# Designing a minibinder for a HicB family antitoxin

The target is a type II toxin-antitoxin system HicB family antitoxin from a Trueperaceae bacterium.

Target sequence: MTRLKPYKGYTAEAKIDVDAGSLSGRVTGLRDVLHFEGSTVPELTNAFHEAVDDYLEWCAELGEKPERPYSGNVFVRMTPDEHKELALTAELQGTSINALVLAAIARYLDGGRDPNGDQETKVVPHRSHVEPAPTRSGRAAHR

Starting binder: HEVIEVELVEIVVPRSEVENMSPAERRALVERLIEEARAGRKPNSLTARPRYDPDGNLVLRMRFRRRRREGEEEQ

Predicted complex (target, then binder):
């Protein structure tokens, strides 16, 4: 797997498809999928640039903003009680609030795959009781 | 010489088929649908935009680009 030189702020990874006898690539860091192919490195690079240009054009035609690679930074608002319970839990477990949040996110995104093989996670926060505190920053907690 | 063909495809997966899927299962579904569509079309590039509509259906819009030589007429 090889990273390509960024183009218009997008990054991509390339790989050799031995069975097809070609190279393929994909833009990284997006929910949207941009895939491109070429027979040589120059052809693949051109395909990458064309895929990005076409993506930007299509978003403009649809009147939608193109995605940019995600920064990984998110602000989350919670209730004082939730904050307290996270802080207490982190202390009891010898970890940090950030580590607990990252672990919860990883578990949710992994589909709640139990190490023994199963489906949706019923992540039950430690004694958290969510009071209605609607904010726009809370949208990532819902589907 | 070469012409560029563009094809637009929309696939709708009803809420009833996705609502109980985990995030990982939803990602796998989207990747499978993209791969199936790509293999049947053999494009030089594609963009796929998965979104959920207000009713909870998964709407996958795709745009395929294929380079063809002029005079290559086909299906």
């Amino acid at each position: 797997m090889t990273r390509l030189k960024p183009y218009k702020g997008y990054t991509a990874e390339a790989k050799i498809d031995v069975d097809a006898g070609s190279l393929s690539g994909r833009v990284t860091g997006l929910r949207d999928v941009l895939h491109f192919e070429g027979s040589t490195v120059p052809e693949l690079t051109n395909a990458f640039h064309e895929a990005v240009d076409d993506y930007l054009e299509w978003c403009a035609e649809l009147g939608e903003k193109p995605e940019r690679p995600y920064s990984g930074n998110v602000f989350v608002r919670m209730t004082p009680d939730e904050h307290k319970e996270l802080a207490l839990t982190a202390e009891l477990q010898g970890t940090s609030i950030n580590a607990l949040v990252l672990a919860a996110i990883a578990r949710y995104l992994d589909g709640g795959r139990d190490p023994n093989g199963d489906q949706e996670t019923k992540v039950v926060p430690h004694r958290s009781h969510v009071e209605p505190a609607p904010t726009r920053s809370g949208r990532a907690a819902h589907r | 010489h070469e012409v560029i063909e563009v094809e637009l495809v929309e696939i709708v997966v009803p809420r009833s088929e996705v609502e109980n899927m985990s995030p990982a299962e939803r990602r796998a579904l989207v990747e499978r649908l993209i791969e199936e569509a790509r293999a049947g079309r053999k494009p030089n590039s594609l963009t796929a935009r998965p979104r959920y509509d207000p009713d909870g259906n998964l709407v996958l819009r795709m745009r395929f680009r294929r380079r063809r030589r002029e005079g290559e007429e086909e299906q």

All structures and binding effects here are computed, not measured.

## Mutant 1

The starting binder is the working design until a mutant improves on it. Its T47 touches target L34, Y55 and W58, its A48 pairs backbones with target V33, and its R63 salt-bridges target D54 and E61. Is T47->V + A48->K + R63->Q a downgrade?

Result: Yes, a large predicted downgrade. The binder docks differently, with V47 taking over the backbone bond to target V33. Altered strand pairing and the lost R63 bridges may both contribute.

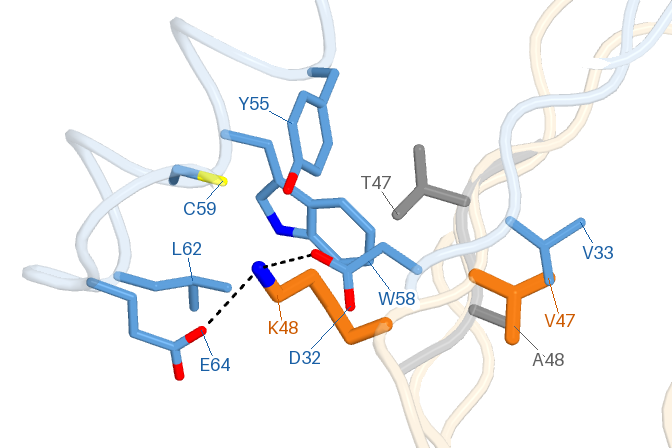
T47->V + A48->K near target D32, V33 and W58, with the old binder overlaid on the new pose (old side chains gray, new orange, target blue). Only one of the repeated predictions is pictured each time, with dashes for its possible hydrogen bonds; the text follows the consensus of the predictions, so the two can differ.

## Mutant 2

Binder I34 touches target V33, and binder R61 target W58; binder N20 and R26 lack steady contacts. What verdict does N20->D + R26->H + I34->L + R61->L earn?

Result: Unfavourable; predicted binding goes down. Both leucines keep the old partners, and small contact changes elsewhere offer no clear explanation.

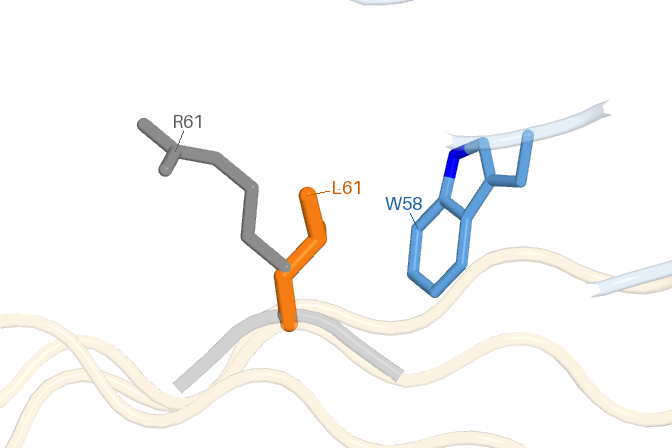
R61->L beside target W58.

## Mutant 3

Binder R27 bonds to target L109's backbone, while binder E31 and R49 salt-bridge target R26 and E64 respectively. Would R27->A + E31->S + R49->Q make the complex more or less stable?

Result: Less stable, as modelled. The binder shifts and those polar links vanish, a plausible cost even though its R51 picks up target E64.

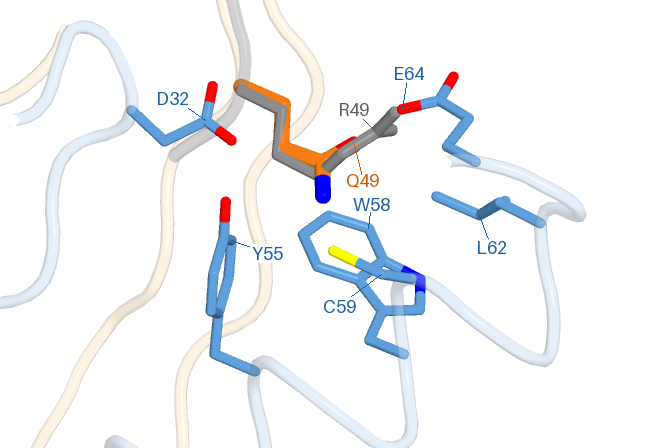
R49->Q near target D32, W58 and E64, with the old binder overlaid.

## Mutant 4

Binder S22 touches target G111, binder R38 target H35 and E37, and binder R63 target D54, W58 and E61. Does S22->Y + R38->K + R63->L favour binding or disfavour it?

Result: It strongly disfavours predicted binding. Binder K38 keeps target E37 but loses H35. Uncharged L63 cannot bridge the target's acids, probably an important loss.

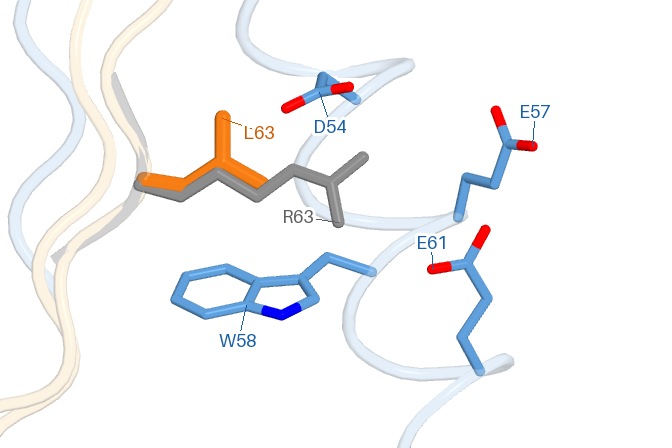
R63->L near target D54, W58 and E61.

## Mutant 5

Binder R27, R61 and R65 meet target L109, W58 and D54 respectively. Can R27->L + R61->I + R65->W out-bind the working design?

Result: No, it is predicted to fall short. Binder L27 disengages, I61 keeps its partner, and W65 hydrogen-bonds to target D54 without a salt bridge. Removing positive charge beside the target's acidic helix may hurt.

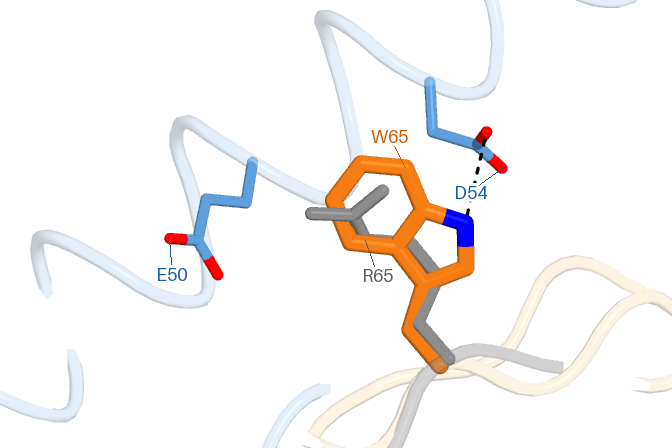
R65->W near target E50 and D54.

## Mutant 6

Binder R27 and A48 bond to the target backbone at L109 and V33 respectively; binder P43 grazes target E37. Should R27->E + P43->A + A48->Y count as a downgrade?

Result: Yes, a large one in the prediction. Both bonds disappear, suggesting that bulky tyrosine fits poorly where the strands pair, though its effect is not isolated.

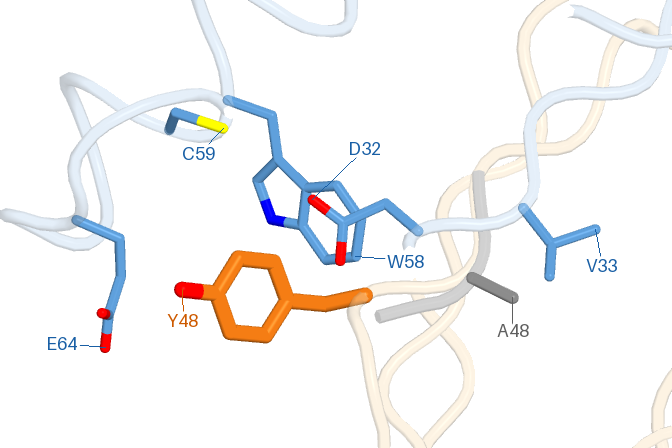
A48->Y near target D32 and V33.

## Mutant 7

Binder L46 pairs with target H35, binder P50 brushes target R31 and D32, and binder N20 has no steady partner. How would you judge N20->G + L46->F + P50->L?

Result: Unfavourable; computed binding drops. Binder G20 reaches target R113 and binder F46 adds target V33. However, the binder shifts and its helix releases target R26 and V33, perhaps outweighing those gains.

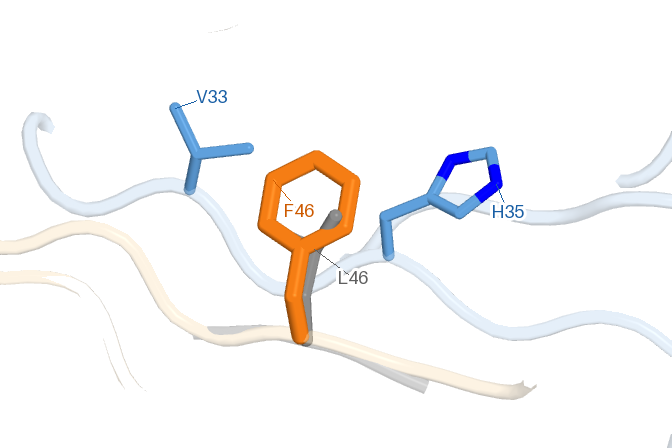
L46->F beside target V33 and H35.

## Mutant 8

Binder E31, S45 and L46 meet target R26, F36 and H35 respectively; binder R63 bridges target D54 and E61. Would E31->R + S45->K + L46->Y + R63->Y stabilize or destabilize the complex?

Result: The modelled complex is much less stable. The binder shifts, its Y46 staying paired and its K45 bridging target E50 and D54. That apparently cannot replace the salt bridges lost at binder positions 31 and 63.

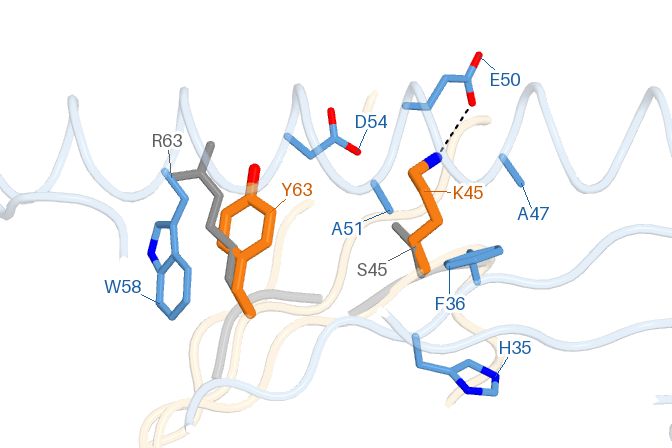
S45->K + R63->Y near target E50, D54 and W58, with the old binder overlaid.

## Mutant 9

Binder I34 and L46 touch target V33 and H35 respectively, binder P43 skims target E37, and binder T47 lies against target L34, Y55 and W58. Does I34->V + P43->F + L46->M + T47->V favour binding?

Result: It favours predicted binding and becomes the working design. Binder V34 and M46 keep their partners, F43 covers target H35 and E37, and binder V47 adds target D54. Valine replaces threonine's hydroxyl with a methyl, plausibly suiting this largely nonpolar patch, but no substitution can claim the gain alone.

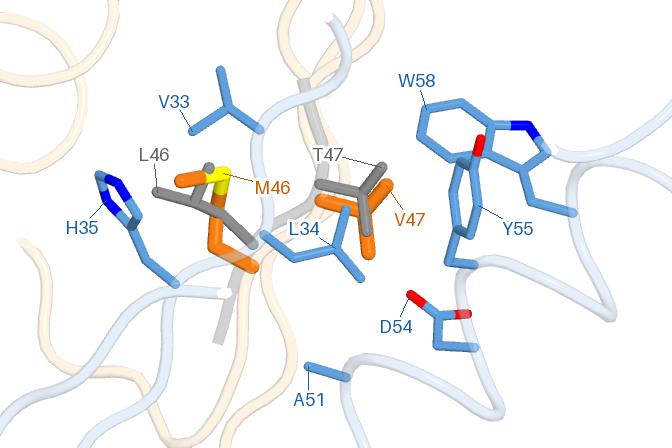
T47->V + L46->M near target L34, H35, Y55 and W58.

## Mutant 10

Binder A24 grazes target L109, binder M46 rests on target H35, and binder R49 salt-bridges target E64. Can A24->E + M46->I + R49->H out-bind the new working design?

Result: No, its predicted binding falls short. Binder H49 trades the bridge for a hydrogen bond, while I46 and F43 both stop packing against target H35. Isoleucine's branch near the backbone may fit poorly here.

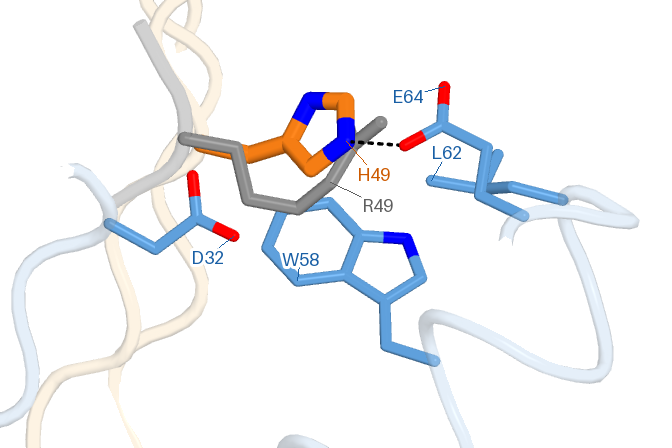
R49->H near target W58, L62 and E64.

## Mutant 11

Binder R27 now only brushes target L109, and binder E31 lacks a steady partner. Binder M46 meets target H35, and binder R49 target W58 and E64. Is R27->D + E31->K + M46->F + R49->M a downgrade?

Result: No, essentially a lateral move in predicted binding. Binder F46 adds target V33, and binder M49 lies against target Y55 and W58. Nonpolar packing may offset the lost salt bridge.

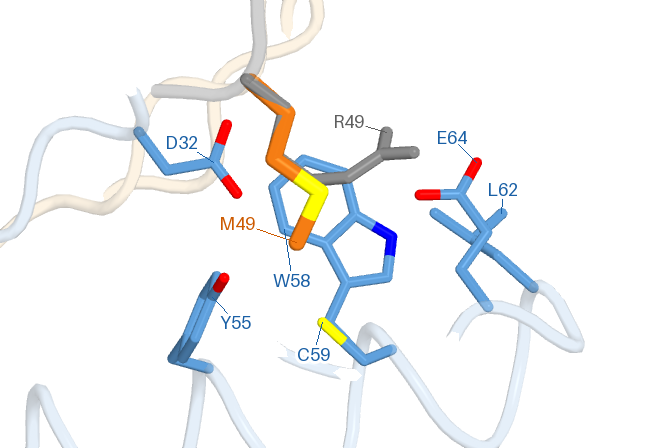
R49->M near target Y55, W58 and E64.

## Mutant 12

Binder R51 bridges target D32 and E64, binder R61 touches target W58, and binder S22 skims target G111. What is your verdict on S22->G + R51->V + R61->Q?

Result: Unfavourable; expected binding declines. Binder Q61 retains its partner, but G22 and V51 make no lasting contact. Losing the charge pairing at position 51 seems the likeliest cause.

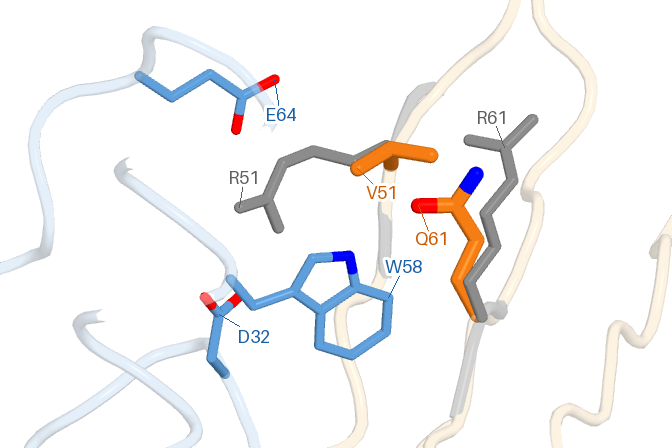
R51->V + R61->Q near target D32, W58 and E64.

## Mutant 13

Binder S45 hydrogen-bonds to target E50; binder M46 and P50 touch target H35 and D32 respectively. With S45->D + M46->I + P50->Y, is the complex more or less stable?

Result: Far less stable, by prediction. Binder D45 puts negative charge beside target E50 and D54, probably causing repulsion. Binder I46 again loses its packing, and Y50 leans on target R31.

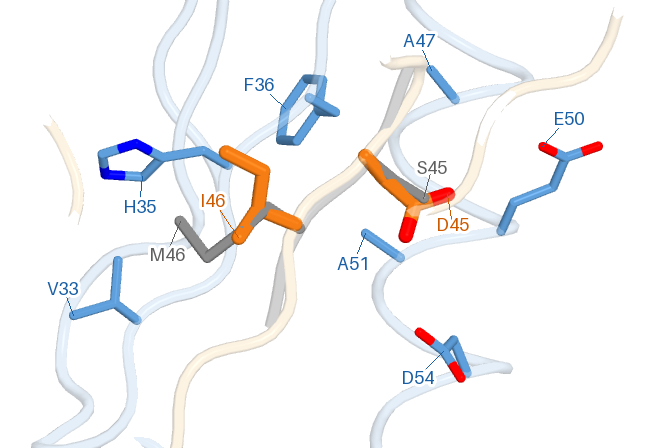
S45->D + M46->I near target H35, E50 and D54.

## Mutant 14

Binder R65 bridges target D54 and E57, while binder R27 and E31 make little or no contact. Does R27->N + E31->F + R65->K help binding or hinder it?

Result: It hinders predicted binding. Binder N27 and F31 find no steady partners, and K65 bridges only target D54. Lysine may be unable to span neighbouring acids as arginine's broad tip does.

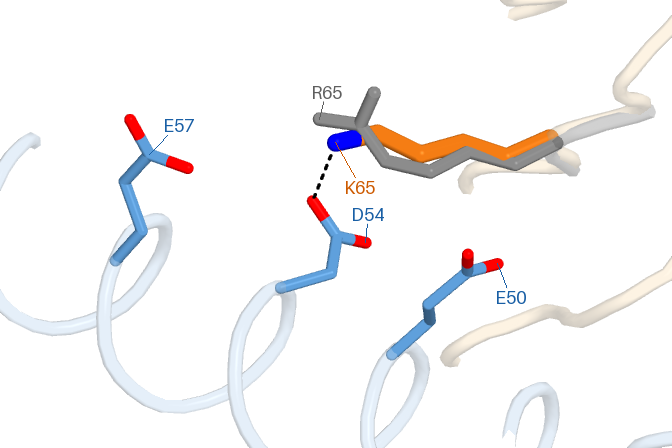
R65->K near target E50, D54 and E57.

## Mutant 15

Binder R67 bridges target E50, binder M62 grazes target W58, and binder E25 and A28 lack steady contacts. Can E25->D + A28->V + M62->R + R67->F beat the working design?

Result: No, predicted binding falls far short. The binder shifts, its F67 touching target N46, A47 and E50. The lost salt bridge may matter, as may a new charge at binder position 62, which still hardly reaches the target.

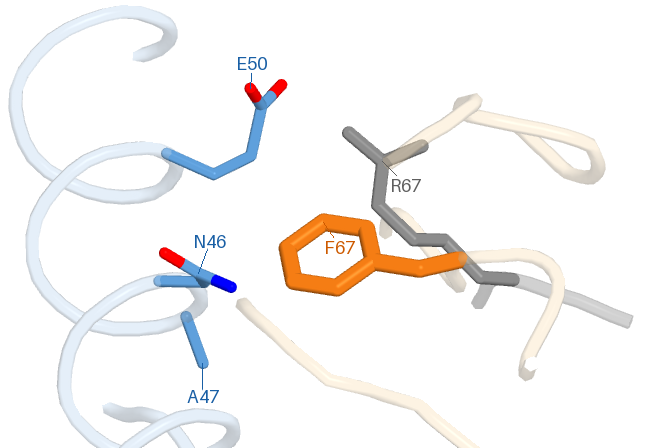
R67->F near target N46, A47 and E50.

## Mutant 16

Binder R61 rests on target W58, which binder M62 only brushes; binder E25 has no steady partner. Is E25->M + R61->Q + M62->L a step down?

Result: No, the prediction is essentially level. Binder Q61 still touches target W58, so charge there seems dispensable. This points further toward R51->V as the problem in mutant 12.

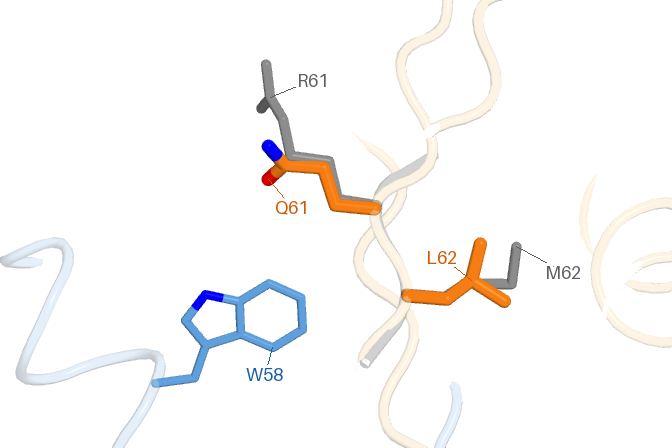
R61->Q + M62->L beside target W58.

## Mutant 17

Binder R27 skims target L109, binder S45 hydrogen-bonds to target E50, and binder R49 meets target W58 and E64. What verdict fits R27->Q + S45->T + R49->L?

Result: Favourable; predicted binding goes up, making this the working design. Binder Q27 bonds to target R31's backbone, binder T45 nestles against target A47, E50 and A51, and binder L49 covers target D32, Y55 and W58. Together these may outweigh the surrendered polar links.

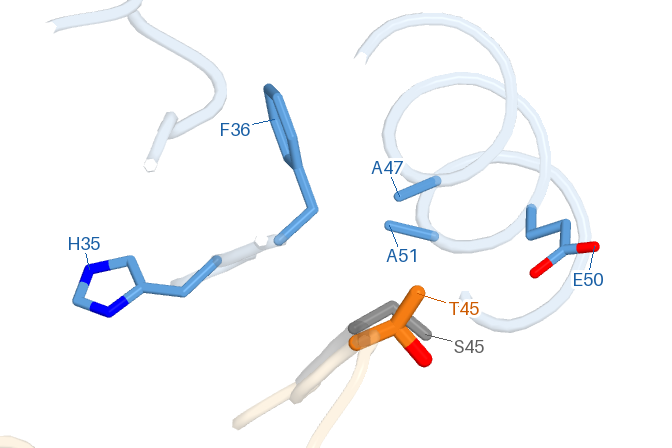
S45->T near target A47, E50 and A51.

## Mutant 18

Binder V47 and L49 share target Y55 and W58, while binder A48 pairs with target V33. Would V47->F + A48->L + L49->K leave the complex more or less stable?

Result: Much less stable, as computed. Strand pairing survives, binder F47 adds target A51, and binder K49 bridges target D32 and E64 but leaves Y55. Binder Q27 releases target R31. Crowding is possible, but the contacts do not settle the cause.

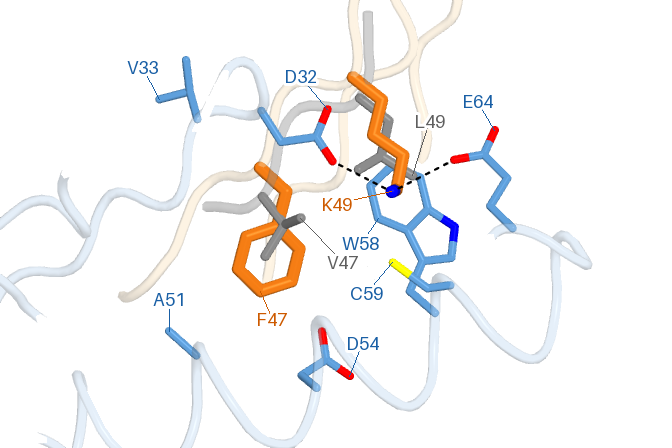
V47->F + L49->K near target D32, A51, W58 and E64.

## What this target wants

The best design is mutant 17, carrying R27->Q + I34->V + P43->F + S45->T + L46->M + T47->V + R49->L. It is predicted to bind far better than the starting binder.

Final sequence: HEVIEVELVEIVVPRSEVENMSPAERQALVERLVEEARAGRKFNTMVALPRYDPDGNLVLRMRFRRRRREGEEEQ

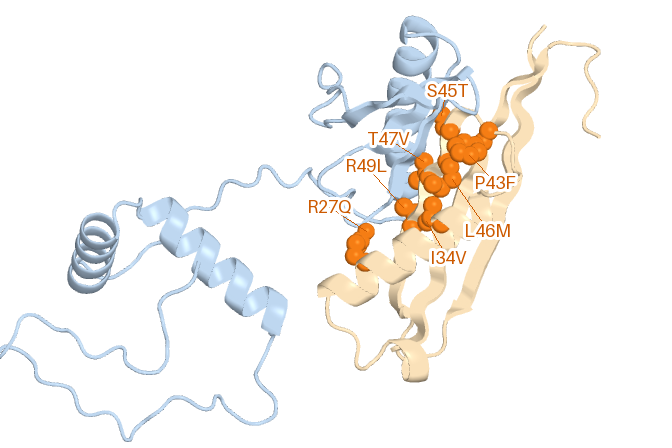
The final complex, with the target pale blue, the binder pale orange and the changed side chains as orange spheres.

The predictions favour a binder strand whose positions 44, 46 and 48 pair backbones with target E37, H35 and V33. Around it, they favour phenylalanine at binder position 43, a small neutral residue at 45, methionine at 46 and alanine at 48. Modest nonpolar side chains at 47 and 49 cover target Y55 and W58.

Arginines at binder positions 38, 51, 63, 65 and 67 match the surrounding target acids, whereas position 61 tolerates glutamine. On the binder's helix, Q27, E31 and V34 meet target R31, R26 and V33 respectively.

The predictions disfavour removing those acid-facing arginines, especially R63, or placing aspartate at 45, isoleucine at 46, or bulky residues at 47 and 48. Because the substitutions come in groups, each of these preferences remains an inference.